The target was the putative toxin of a bacterial toxin-antitoxin system: MTYKLKFDRKAKKAFDKLGEPVKSQFKAKLREVLTNPHIVGSALRGRLSGCYKLKLKSSGYRLVYKVEDGELTILVLAIGKRERNEAYLKAEQSIARN

The starting design was a 68-residue minibinder: GSYTVELMVAFFDKDGNRHVRVITVVVESAKEAERATERLYRMAGRFLEERGLTEAYMDVDVDENESQ

The site on the target was strongly basic. Its strands presented K53, K55 and R62, and its loops added R45, R47, K57 and R82. Beside these charges lay L44, G46, L48 and N85, with Y88, L89 and E92 on a helix. The binder met this surface mainly through its third strand, residues 55 to 64, which combined backbone hydrogen bonds with side-chain contacts.

All structures, and every gain, loss or tie described here, were computed rather than measured. Each design was made from the template, the best sequence so far, and compared with it. Mutations always refer to the binder.

The first design carried M58T, and predicted binding was essentially unchanged. Both methionine and threonine only grazed the target's R45, so there was little side-chain contact to lose. The starting sequence remained the template.

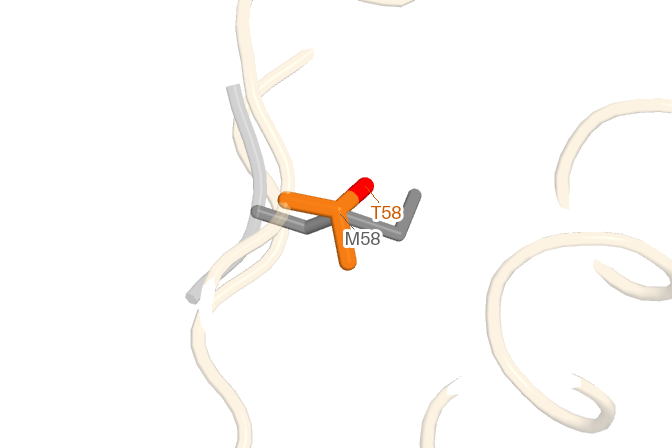
M58T is shown with the old side chain gray and the new one orange; target residues, blue in the close-ups, are too distant to appear here. Throughout, dashed lines are the polar contacts of just the one model drawn; a bond that most other predictions lack is treated as absent in the text.

V60F was expected to be a weaker binder. V60 had hydrogen-bonded to the target's K53 through its backbone, and the mutant could not be placed reliably on the target. Phenylalanine has the same backbone groups, so its bulk may have disturbed the strand's position.

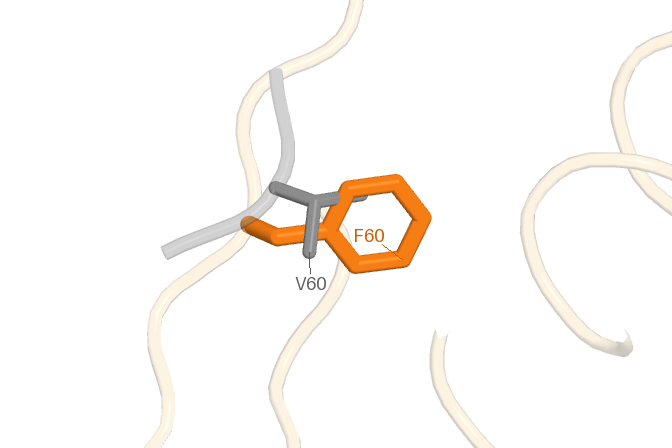
V60F is shown with no target residue near enough to draw.

D61P came out behind in the prediction. The aspartate had formed salt bridges with the target's K53, K55, R62 and R82, and without it the binding mode was uncertain. Proline removes the charge and also fits poorly in a strand, and either could have mattered.

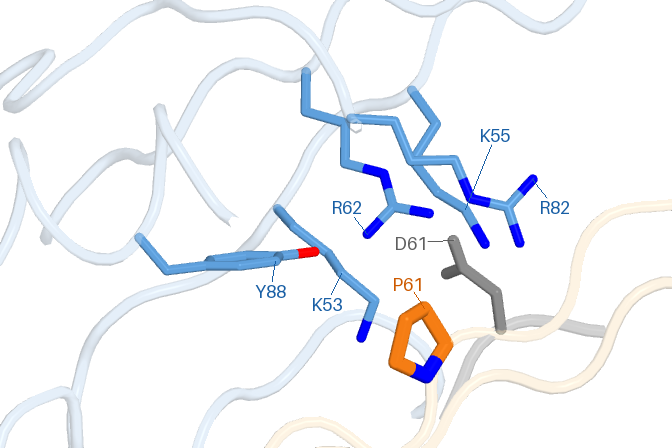
D61P is shown with target residues K53, K55, R62, R82 and Y88.

E6V and F12L together made little predicted difference. Valine gave up the salt bridge to the target's R82, and leucine lost the phenylalanine's contact with R47. Elsewhere, binder E55 gained a salt bridge to R47 and M58 a backbone hydrogen bond to R45, which may have compensated. Neither mutation was kept.

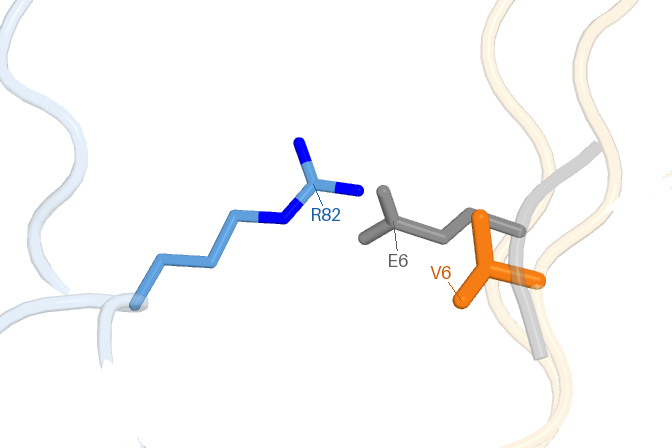
E6V is shown beside the target's R82.

With A56N, the prediction came out about level. The alanine had made a backbone hydrogen bond with the target's R47, but the asparagine variant had no dependable placement. The tie was therefore weak evidence of tolerance, and the template stayed.

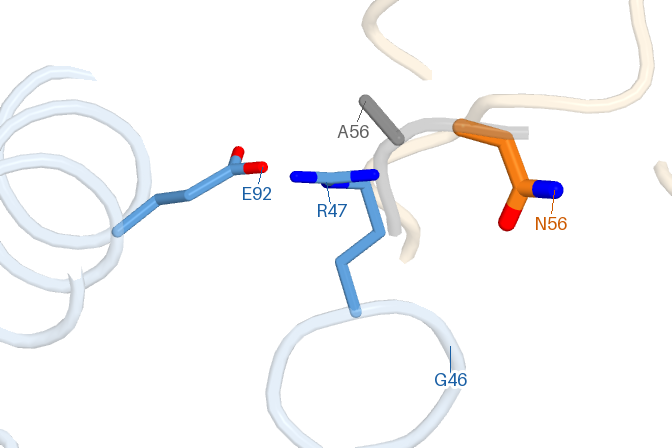
A56N is shown near target residues G46, R47 and E92.

Combining Y57K with D61F was expected to hurt. Y57 had lain against the target's L48, N85 and Y88 and hydrogen-bonded to N85. The pair removed both that ring and the acid at 61, while bringing a positive charge to a basic site. No convincing complex emerged, and the blame could not be divided.

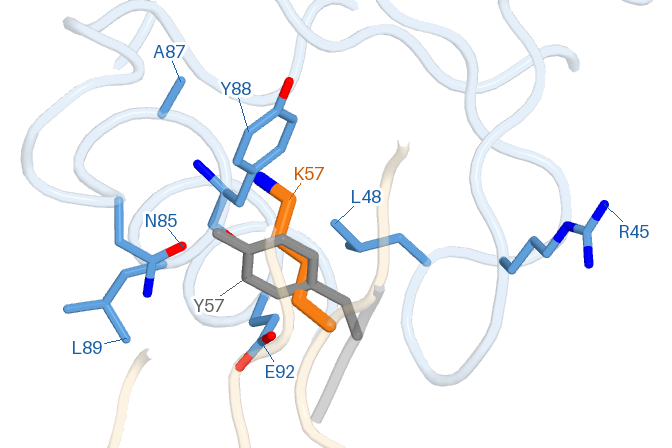
Y57K, laid onto the template's pose, is shown with target residues including L48, N85, Y88 and E92.

E55L was expected to be a stronger binder. Like the glutamate, the leucine rested against the target's G46, and a nonpolar side chain may better suit the exposed backbone of a glycine. Nearby, binder M58 gained a backbone hydrogen bond to R45 and D59 settled against Y88, although V62 lost its bond to K55. This design became the template.

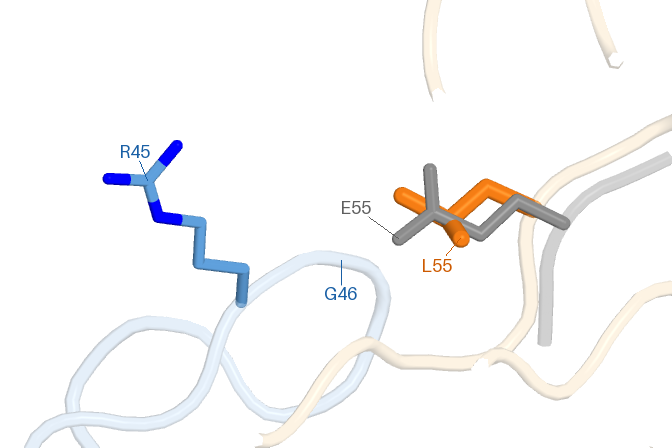
E55L is shown with the target's R45 and G46.

Predicted binding was weaker with Y41I and D59N. Y41, on the binder's helix, had leaned on the target's R45. D59 had made a salt bridge to K53 and a hydrogen bond to Y88, while touching L44. Losing the ring, the charge or both could explain the result, but the modelled complex was too uncertain to say.

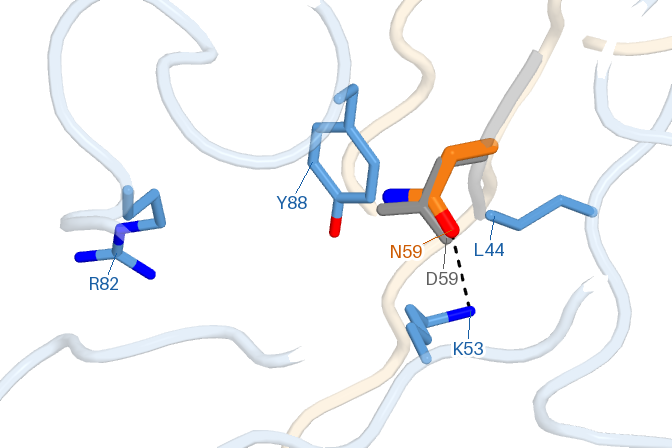
D59N is shown with target residues L44, K53, R82 and Y88.

D61W came out far behind in the prediction, with no trustworthy binding mode. In this template, D61 bridged the target's K53, K55 and R62. Proline, phenylalanine and tryptophan had now all appeared here in losing designs, suggesting that this basic cluster needed a negative partner.

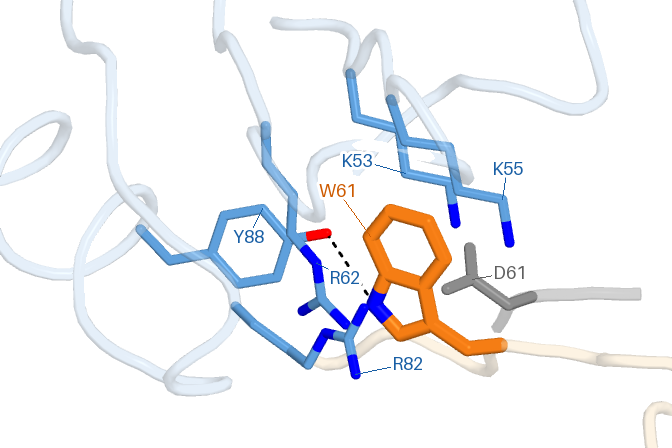
D61W is shown among target residues K53, K55, R62, R82 and Y88.

E6T was expected neither to help nor to hurt. E6 had no consistent partner in the current template, and threonine picked up a contact with the target's R84. As with the earlier valine, the acid seemed dispensable, but the mutation was not adopted.

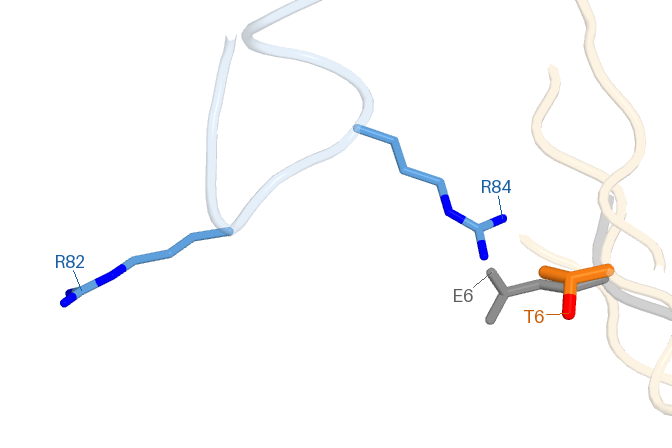
E6T is shown beside the target's R82 and R84.

The pair L55I and D63E left predicted binding about where it was. Isoleucine covered the target's G46 as leucine had. Glutamate kept the salt bridge to K55 and turned a simple contact with K57 into another. Both mutations preserved the existing chemistry, and neither was carried forward.

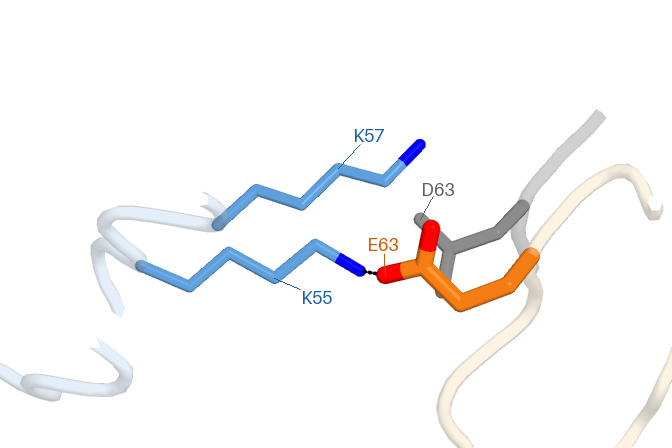
D63E is shown with the target's K55 and K57.

For M8L with Y57W, predicted binding was stronger. The tryptophan retained contact with the target's L48 and Y88, lay against N85 and E92, and hydrogen-bonded to E92 where tyrosine had bonded to N85. Leucine touched N85 and Y88 more lightly than methionine had. The broader ring was a plausible source of the gain, though neither mutation was tested alone. Both entered the template.

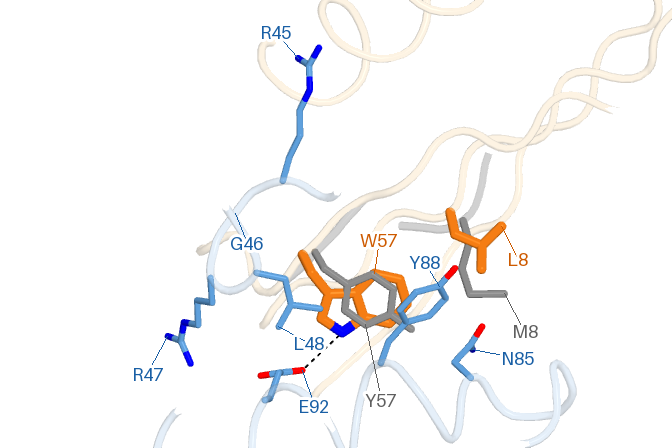
Y57W and M8L are shown with target residues including L48, N85, Y88 and E92.

D59E came out even in the prediction. Glutamate kept the contact with the target's L44, the salt bridge to K53 and the hydrogen bond to Y88, but dropped the bridge that aspartate now made to R62. Either acid seemed to serve, and D59 stayed.

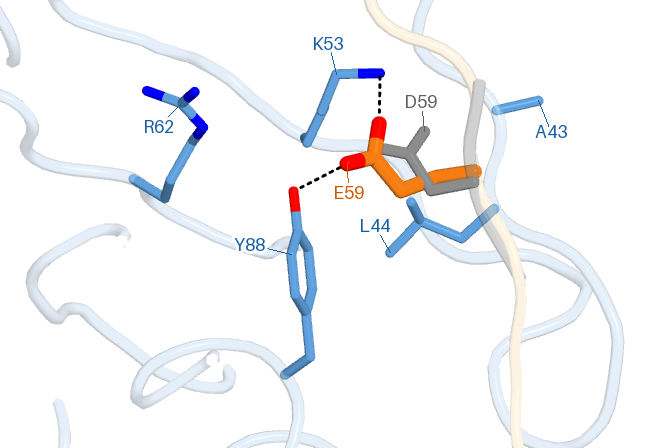
D59E is shown with target residues A43, L44, K53, R62 and Y88.

The design with Y41D and V60D was expected to be a much weaker binder, and its position on the target was unresolved. Y41 had contacted the target's R45, and V60 had bonded to K53 through its backbone. Extra acids were evidently not enough, even at a basic site. Replacing hydrophobic residues with charges may have unsettled the binder's own fold.

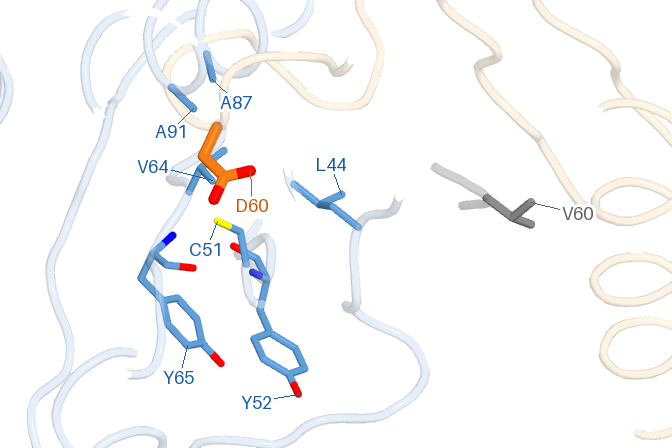
V60D, laid onto the template's pose, is shown with target residues including L44, C51 and Y52.

A10S together with A56G came out ahead in the prediction. Residue 10 had no lasting target contact in either form, and glycine kept the alanine's backbone bond to the target's R47. Binder L8 now sat more firmly against Y88, and W57 reached L89. A small adjustment of the strands might account for this, but the mutated residues' own contacts did not explain it. Both mutations joined the template.

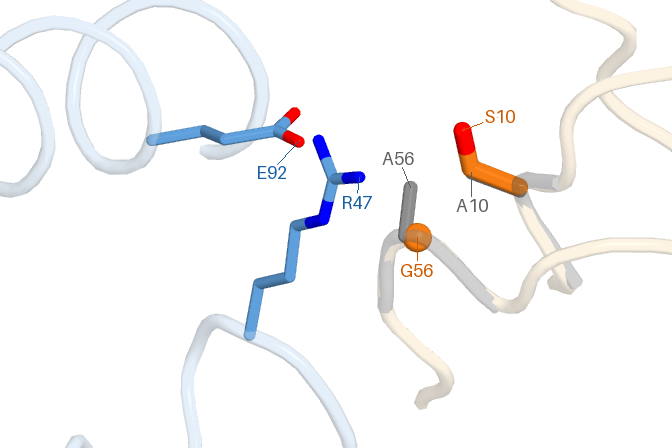
A56G and A10S are shown with the target's R47 and E92.

E32A with W57F had little effect on predicted binding. Residue 32, on the binder's helix, stayed clear of the target. Phenylalanine still touched the target's L48, Y88, L89 and E92, but lacked the N85 contact and the hydrogen bond to E92. The template was retained.

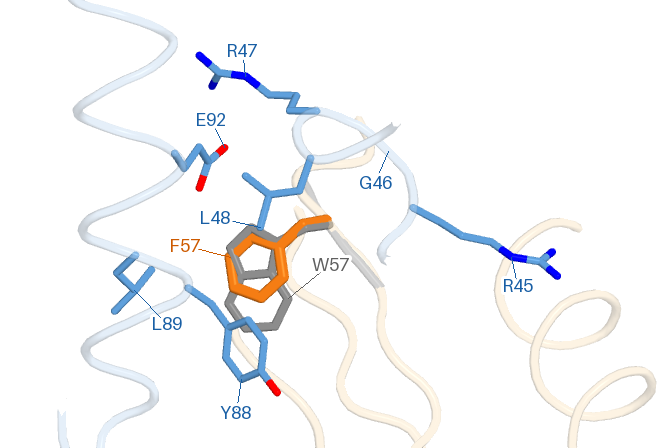
W57F, from the double mutant, is shown with target residues including L48, Y88, L89 and E92.

W57F alone also tied in the prediction and was not kept. Here the ring contacted the target's L48, Y88 and L89, losing N85 and E92. This suggested that aromatic coverage of the hydrophobic patch mattered more than the tryptophan's hydrogen bond.

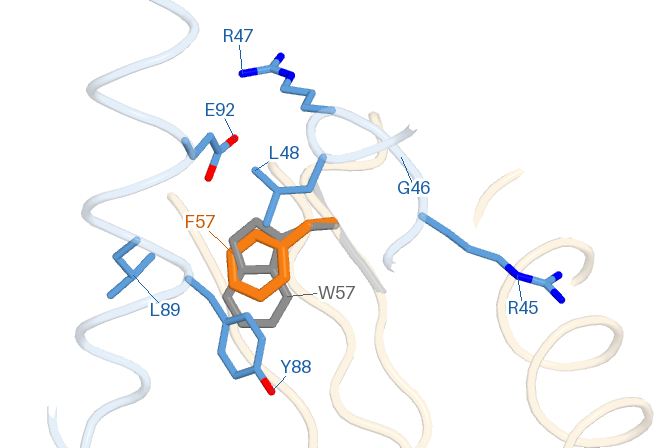
W57F alone is shown with target residues including L48, Y88, L89 and E92.

F12L on its own was expected to hurt. Leucine failed to keep the ring's contact with the target's R47, and binder W57 lost touch with L89. Aromatic rings pair well with arginine, but the same mutation had been neutral alongside E6V in the starting design, so the ring's value apparently depended on its surroundings. F12 stayed.

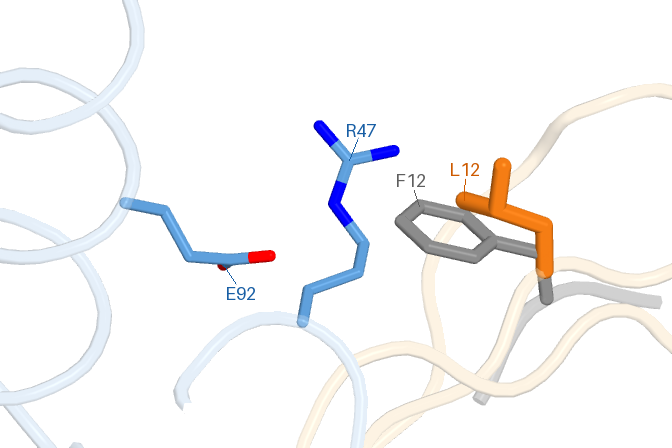
F12L is shown with the target's R47 and E92.

With V9L and W57A, predicted binding was much weaker. Neither side chain at 9 engaged the target consistently. Alanine at 57 reached only the target's L48, abandoning N85, Y88, L89 and E92, and a new contact between binder V20 and N85 did not make up the difference. Loss of the ring was the likely cause, although an effect of V9L could not be excluded.

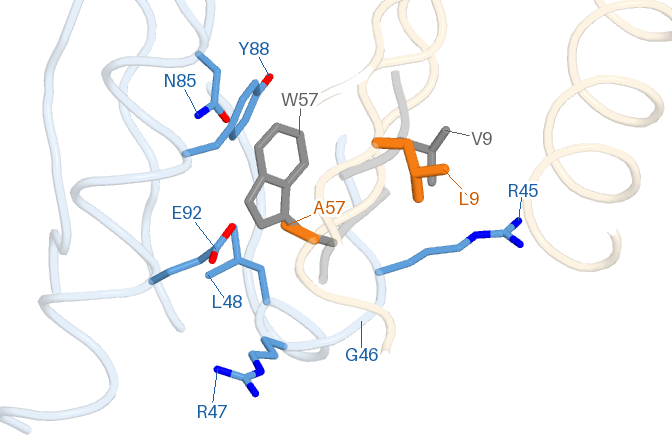
W57A and V9L are shown with target residues including L48, N85, Y88 and E92.

The best design overall carried M8L, A10S, E55L, A56G and Y57W. It had a confidently modelled interface and was expected to be a far stronger binder than the start: GSYTVELLVSFFDKDGNRHVRVITVVVESAKEAERATERLYRMAGRFLEERGLTLGWMDVDVDENESQ

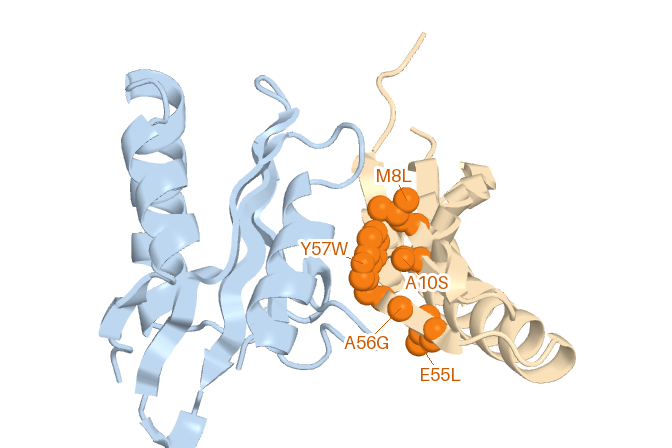
The final complex is shown with the target pale blue, the binder pale orange and the side chains that differ from the start as orange spheres.

Taken together, the predictions favored a binder strand held by backbone hydrogen bonds to the target's R45, R47 and K53, with acids along one stretch and nonpolar side chains along another. The acids belonged at 59, facing K53 and Y88, at 61, facing K53, K55 and R62, and at 63, facing K55 and K57. Aspartate or glutamate served at 59 and 63. Position 57 called for an aromatic ring against L48, Y88 and L89, with tryptophan and phenylalanine comparable, and position 55 for leucine or isoleucine over G46. The best design also kept a small residue at 56 and rings at 12 and 41 against R47 and R45, though the evidence there was less direct.

The predictions argued against removing the acid at 61, stripping the ring from 57 or replacing V60 with a bulky residue. They also disfavored the paired changes that neutralized D59 or put acids at 41 and 60. Negative charge appeared most useful where it directly met the target's lysines and arginines.